Fitting a helical minibinder to an ECF sigma factor

A protein surface that mixes exposed aromatic rings with charged side chains poses two chemical problems at once. A binder has to cover the rings with nonpolar groups of a suitable shape, and it has to leave the neighboring polar groups with either water or a new partner. The helical site considered here, on an RNA polymerase sigma-70 factor of the ECF subfamily from Murimonas intestini, was a surface of this kind.

Target sequence: MRNKKFVEVFERYQKLVMKLVYDKSSDMELAKEICQHTFFNYYLHMDKVKDELIKPWLIMTAKNAIVDNYRKITSRKECPLIHVENIALDYSVERCPERLVGKELSFRILEDLHKANVTWYEVIVAICIEELSHEEATKQLGCTDQVLRARLYRARKYIRKKYGKEYRDLF

Starting binder, 83 residues: MEEEEEEQIFGFSKEEIEAFEEILEEAPEYKEEMMKLLEKAKRIAKKNGKGEEAIEELKAVKRELFSSFIEALLFKEKVERKR

The predicted pose of the binder on its target:
């Protein structure tokens, strides 16, 4: 059932998303807002999000909301009323065509990585999406730093080879 | 991009309204709380229109509605798990 799946996803990832947003914003109230918005957007779109992409989808949605918030804050003196409307918490992620295109390409690459080699997928998500340190990533994935670096190198080589002309430092 | 797809009731998209209606059908015990929040949003939109204060108040009401929505889903799942 759709609601049961939502609750499972929320319970699994709400602390991760909350920590991610707080680490980047240092603002607990903003972190709560972005976290709530992220999961509401997940509820709206979850039928289109494949299971293996749920985690990176949530993280990327939250990160885009953080970026939109910072952009509107820094440009606020030219447009003083925009900062409130431009918070991605209001679904603005879907309003920027360039960002929407980049988001869809990222998910295509992540899906392809998952099919090609799940260990490559795991290191790309941990390092490039979650932005974990190597120490954090090795602990989370249960591998050595040497293995982590080798997998990361191979994953990036695969991406460059297959998506080179579409690749723009997404990973 | 047409702005009409975003203009709905009280600054909520059509998809957001449909989501709230779905939970009201599945967890009617939260209906009174959610209806009070929707009435609050209606009052704010009618009173101030598109001013900066009204936008901030509508965002606050939206956060409360979504918080109630999540709480209702979590409560309903806990009840189902005890079976």

All the structures and effects described here were computed, with each predicted complex assessed at its interface, and none was measured.

In the starting model, the binder's first helix placed E16, A19 and F20 against target F40, while its E22 and E26 formed hydrogen bonds to target Y43 and N3, respectively. The third helix laid F66, F69, I70, L73 and L74 across a nonpolar patch made of target F6, V7, F10, F40 and Y43. At either end, binder R63 and R81 formed salt bridges with target E33 and E11. Each variant was made from the best design so far, called the working design, and compared with it. Mutations always refer to the binder.

F69→E + L74→R gave a predicted loss. F69 had rested on target F40 and Y43, and L74 on target V7 and F10, but the variant could not be placed on the target with confidence. Burying a charge costs it its surrounding water, which probably made these nonpolar patches poor hosts, although the two mutations could not be judged separately.

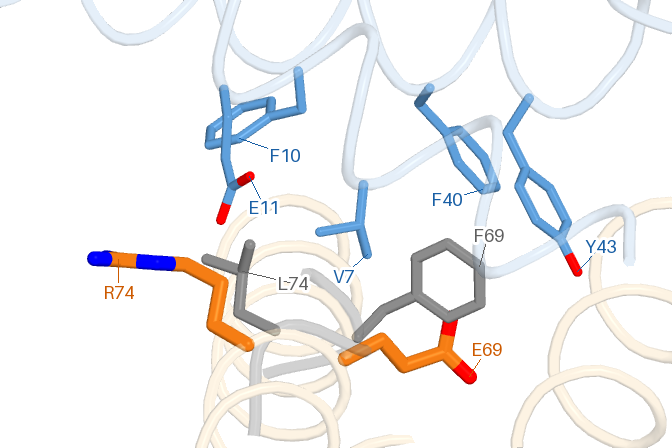
F69→E + L74→R laid onto the earlier pose near target V7, F10, F40 and Y43, with old side chains gray, new ones orange and target residues blue. Each close-up shows one of several predicted models, with close polar atoms joined by dashes; the text goes by what most predictions agree on, which may be fewer bonds.

E56→A + I70→W was disfavored by the calculation. E56 had no consistent partner, whereas I70 had packed against target F10, and no reliable binding geometry emerged for the variant. The large indole ring may have crowded the interface, but the alanine could also have contributed.

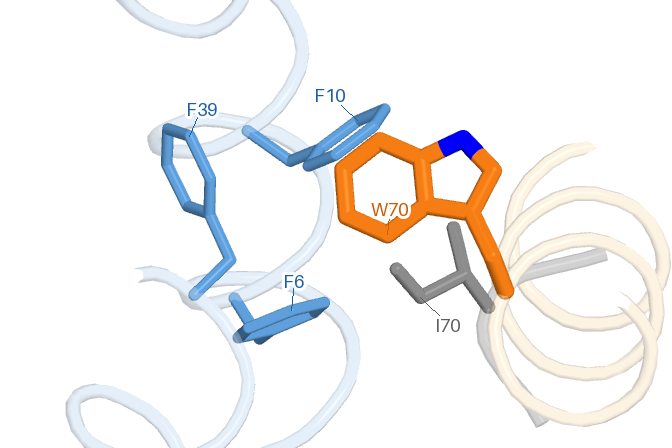
I70→W laid onto the earlier pose, with target F6, F10 and F39.

E77→V left the prediction essentially unchanged. Valine kept the glutamate's packing on target K4 and V7 and also reached N3. The binder shifted, and its R63 found a salt bridge with target E29, but these added contacts brought no net benefit, so the starting sequence remained the working design.

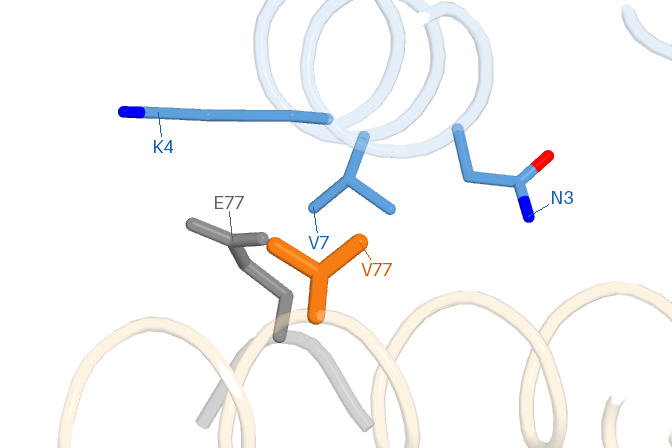
E77→V beside target N3, K4 and V7.

L74→K came out about level in the calculation. Lysine still touched target V7 but gave up F10. As the binder moved, its F66 took up contact with target F10, A19 reached target L44, and R63 paired with target E29. Meanwhile R63 stopped packing on target E33, E77 left target V7, and the bridge from R81 to target E11 broke. The gains and losses may have cancelled.

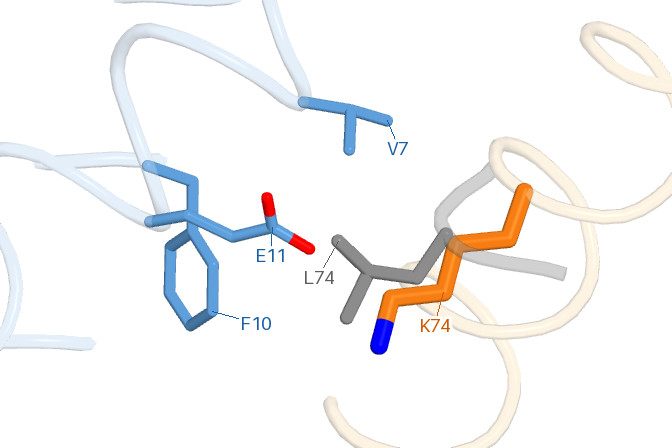
L74→K with target V7, F10 and E11.

E16→D + K59→R produced neither a predicted gain nor a loss. In a shifted pose, the shorter aspartate still lay against target F40, and arginine formed a salt bridge with target E33, where lysine had lacked a steady partner. An extra ion pair was therefore no guarantee of improvement.

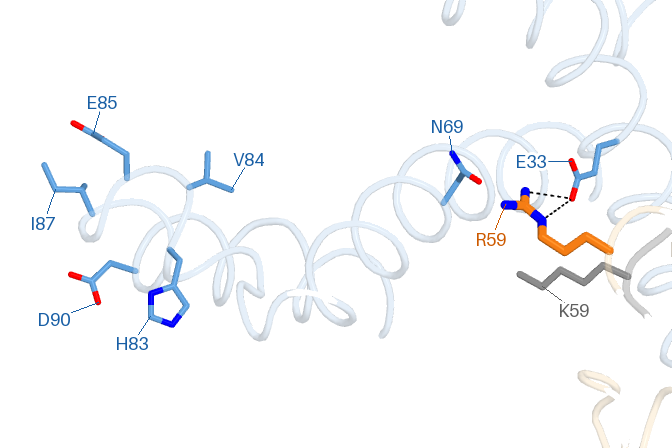
K59→R near target E33 and N69.

With E16→I, the calculation again showed no clear preference. Isoleucine packed on target L44 in place of F40, and the accompanying movement separated binder A19 from target F40 and binder E26 from target N3. The more hydrophobic residue seemed to trade contacts without improving the overall fit.

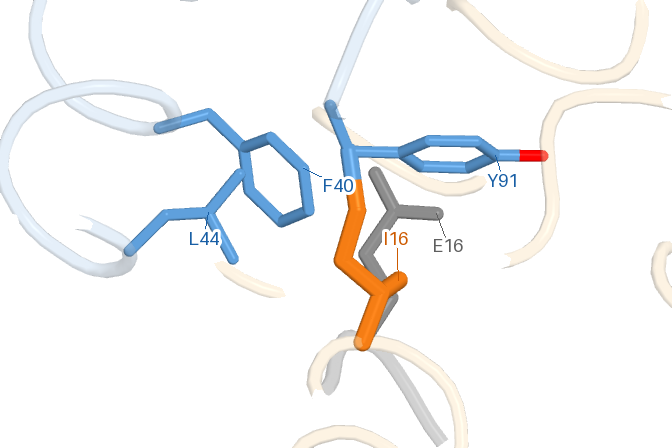
E16→I among target F40, L44 and Y91.

K62→R was computed to be neutral. Neither side chain held a steady contact with the target. The pose changed so that binder E56 paired with target R76, but binder K59 also came close to that arginine, and repulsion may have offset the attraction.

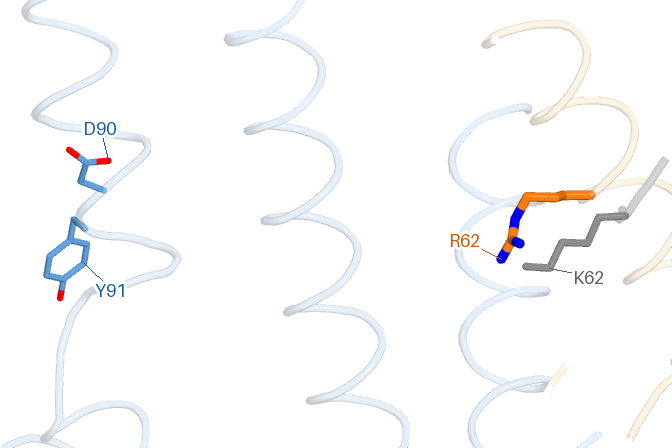
K62→R with target D90 and Y91.

E6→R + E16→Q made no appreciable difference to the prediction. Binder position 6, in a loop, stayed clear of the target, and glutamine packed on target F40 as glutamate had, despite a shift in pose. The negative charge at position 16 thus appeared dispensable.

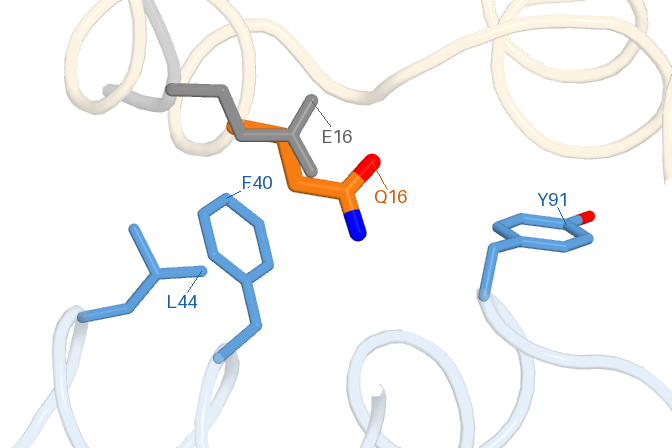
E16→Q alongside target F40, L44 and Y91.

K59→R + R63→S gave a predicted gain. R59 took over the salt bridge to target E33 from R63, while the small serine still packed on E33 and added a hydrogen bond to target Q36. The binder resettled with its E56 paired to target R76. Since K59→R had brought no gain alongside E16→D, the benefit may have come from moving the positive charge one helical turn instead of duplicating it, though R63→S was never tested alone. This variant became the working design.

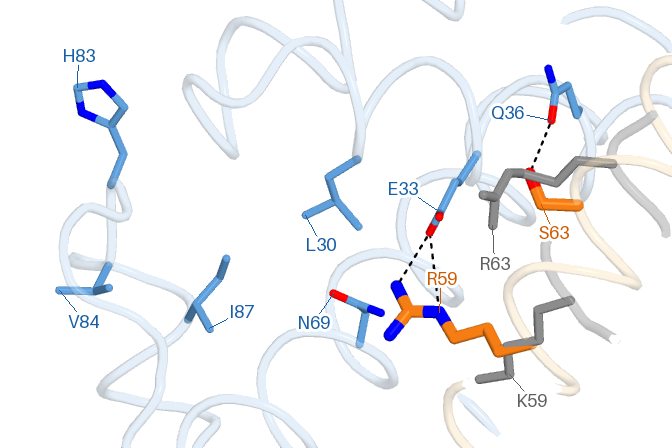
K59→R + R63→S near target L30, E33 and Q36.

For L73→V, the computed result was about the same as before. Leucine had touched target N3, F6 and Y43, and the shorter valine kept N3 and F6 but no longer reached Y43. That contact was apparently expendable, and with nothing gained, leucine stayed.

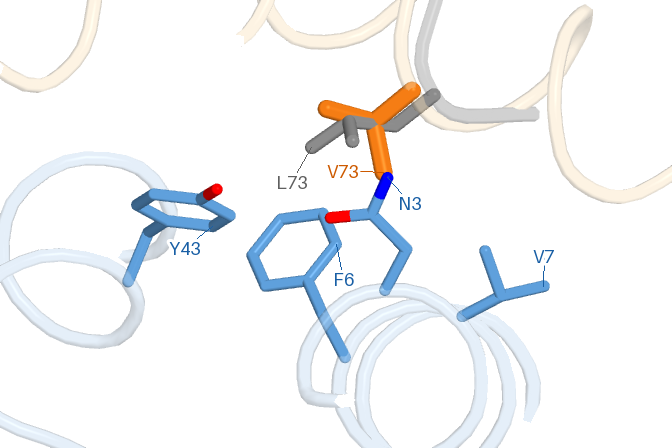
L73→V with target N3, F6, V7 and Y43.

I70→Y led to a predicted loss. Isoleucine in the working design lay against target F10 and Q36, and tyrosine left the position of the binder uncertain. Together with the earlier tryptophan variant, this single mutation suggested that the space beside target F10 could not readily accept a large ring.

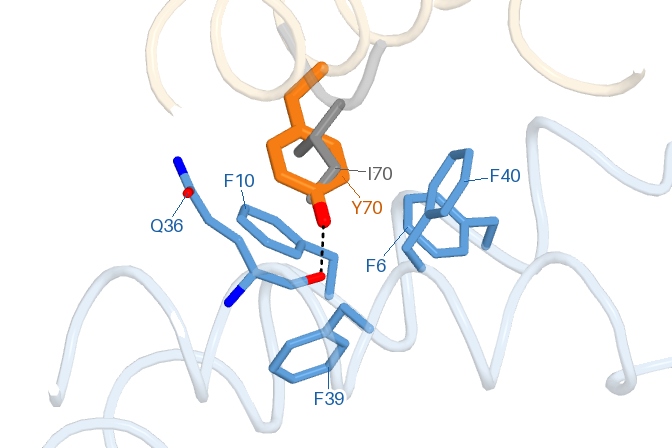
I70→Y near target F10, Q36, F39 and F40.

L73→F was also disfavored by the calculation. The packing of leucine on target N3, F6 and Y43 gave way to a complex that could not be modelled reliably. Because valine had been tolerated, the likely difficulty was the bulk and rigidity of the ring. A neighborhood of aromatic target residues did not necessarily call for an aromatic partner.

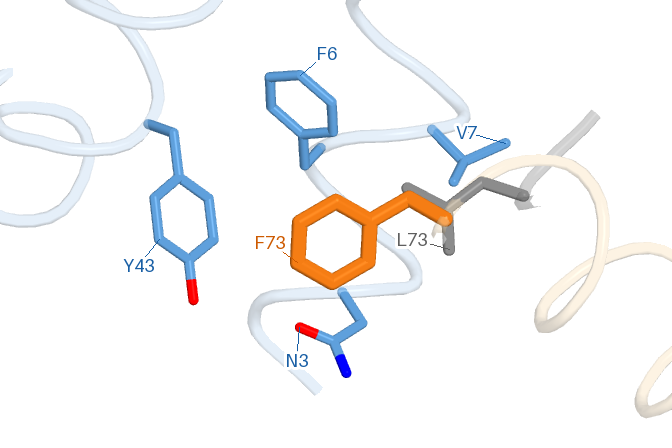
L73→F with target N3, F6, V7 and Y43.

E26→Q was favored by the calculation. Both side chains formed a hydrogen bond to target N3, so the contacts did not explain the gain. One possibility is that a neutral amide, which can both donate and accept hydrogen bonds, was less costly to shield from water than a carboxylate. Q26 was carried forward.

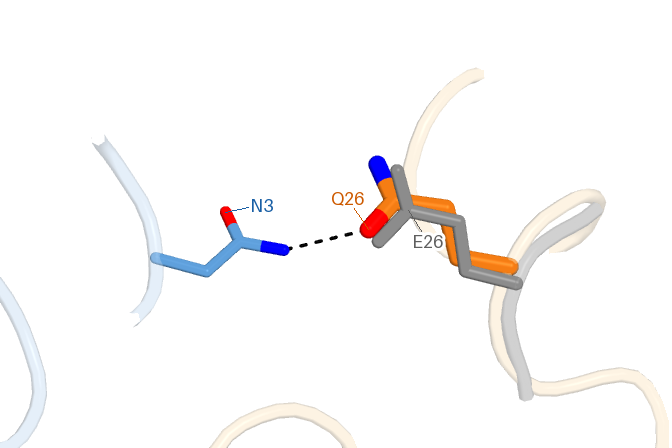
E26→Q next to target N3.

F66→I produced a large predicted gain. Isoleucine packed on the same target residues as phenylalanine, namely Q36, H37 and F40. The visible difference was at nearby binder S63, which exchanged its hydrogen bond to target Q36 for bonds to target E33 and H37. The compact, branched side chain may have let the helix sit more snugly while still covering F40. I66 joined the working design.

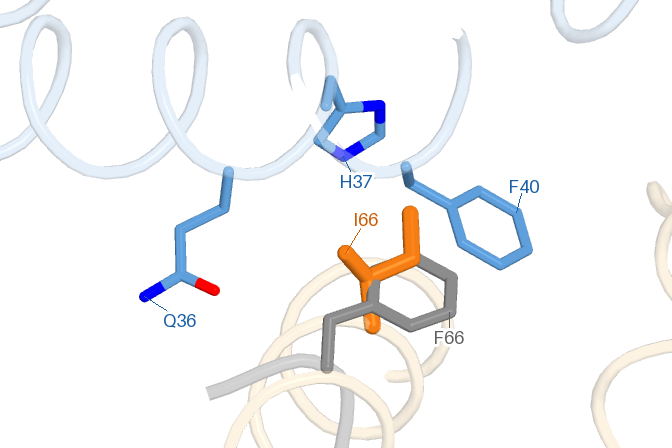
F66→I against target Q36, H37 and F40.

L74→K, now made in this background, gave a predicted loss. Lysine again kept target V7 and lost F10, and binder S63 also lost its hydrogen bonds to target E33 and H37. Earlier, F66 had moved onto target F10, but no such compensation appeared here. This may be why a mutation tolerated in one design was costly in another.

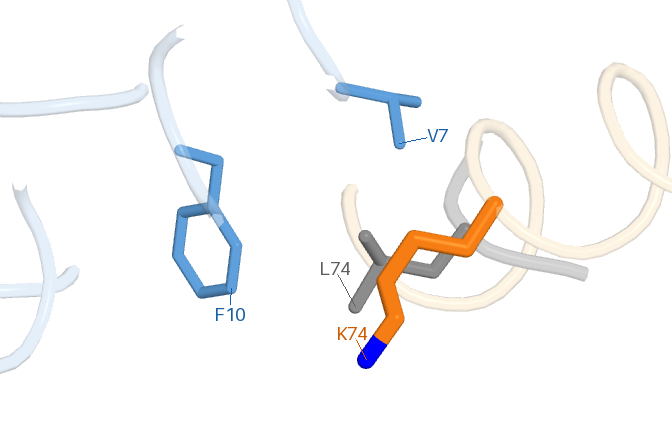
L74→K beside target V7 and F10.

S67→K had no clear computed effect. Serine had only grazed target Q36, whereas the longer lysine packed against it. The added contact brought no evident advantage, and serine was retained.

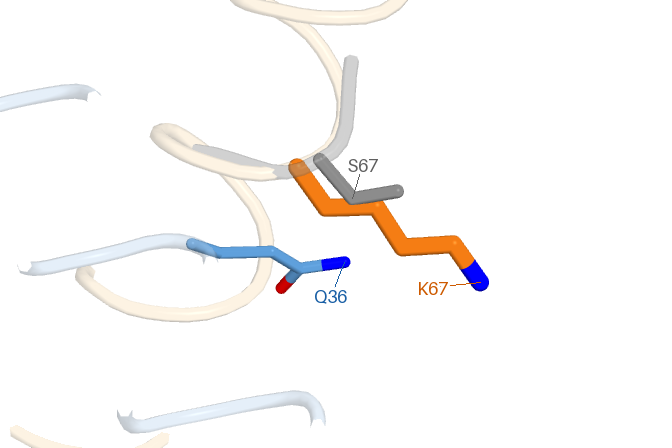
S67→K with target Q36.

The mutation E16→G was disfavored by the calculation. Glutamate had packed on target F40, but glycine made only glancing contact with F40 and L44. Binder A19 also left target F40, and S63 lost its bonds to target E33 and H37. New contacts from binder F12 to target F40 and from R59 to target N69 did not make up the difference. Aspartate, isoleucine and glutamine had been tolerated in the starting background, so the position probably needed some side chain for packing or helix stability, both of which glycine serves poorly.

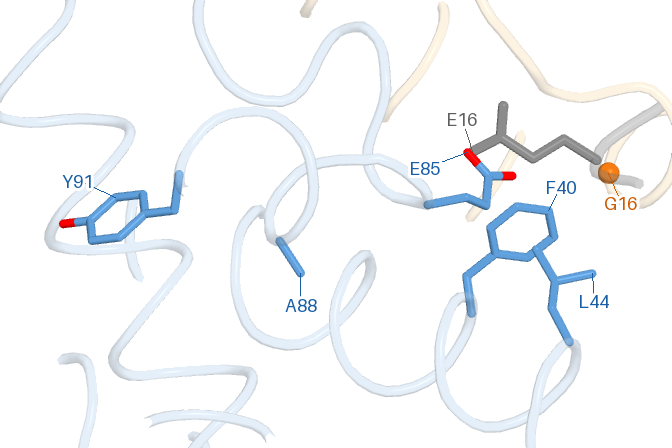
E16→G near target F40 and L44.

E77→V, repeated in the current working design, was again computed to be neutral. Valine added target N3 to the existing contacts with K4 and V7, as it had before. The position appeared to accept either a charged or a small nonpolar side chain, and glutamate was kept.

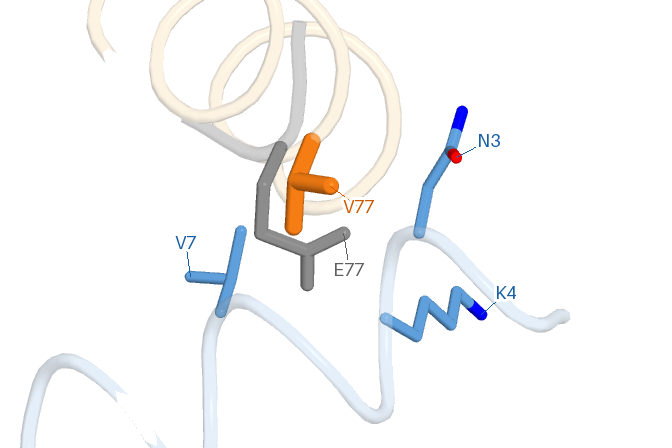
E77→V with target N3, K4 and V7.

The best design overall carried E26→Q + K59→R + R63→S + F66→I. Its interface was modelled with confidence and represented a large predicted gain over the start.

Final binder: MEEEEEEQIFGFSKEEIEAFEEILEQAPEYKEEMMKLLEKAKRIAKKNGKGEEAIEELRAVKSELISSFIEALLFKEKVERKR

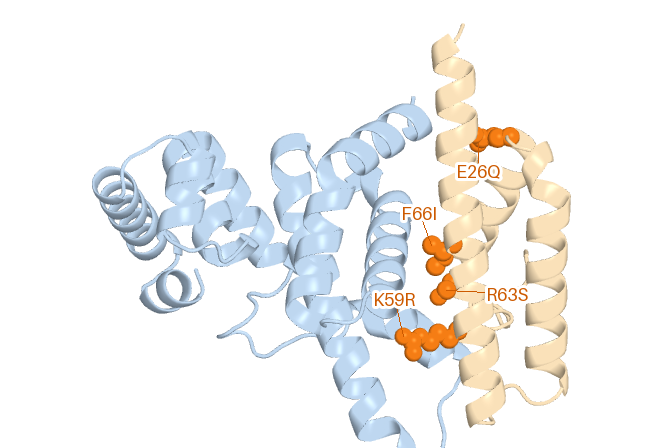
The whole final complex, with the target pale blue, the binder pale orange and the side chains that differ from the start shown as orange spheres.

Taken together, the predictions favored a nonpolar center of carefully limited size. Binder I66, I70, L73 and L74 supplied branched aliphatic groups for target F40, F10, F6 and V7, with isoleucine strongly preferred to phenylalanine at position 66. Binder A19, F20 and F69 completed the cover over target F40 and Y43, although their individual contributions were not isolated. Position 16 accepted varied side chains at the edge of this patch.

Around that center, the calculations favored a neutral amide at binder position 26 for target N3, and arginine at 59 combined with serine at 63 for target E33 and H37. Binder E22 kept its hydrogen bond to target Y43, and E56 and R81 paired with target R76 and E11. The changes to avoid, according to the predictions, were large rings at positions 70 and 73, glycine at 16, and charged replacements in the nonpolar center, particularly at 74 once the surrounding fit had been refined.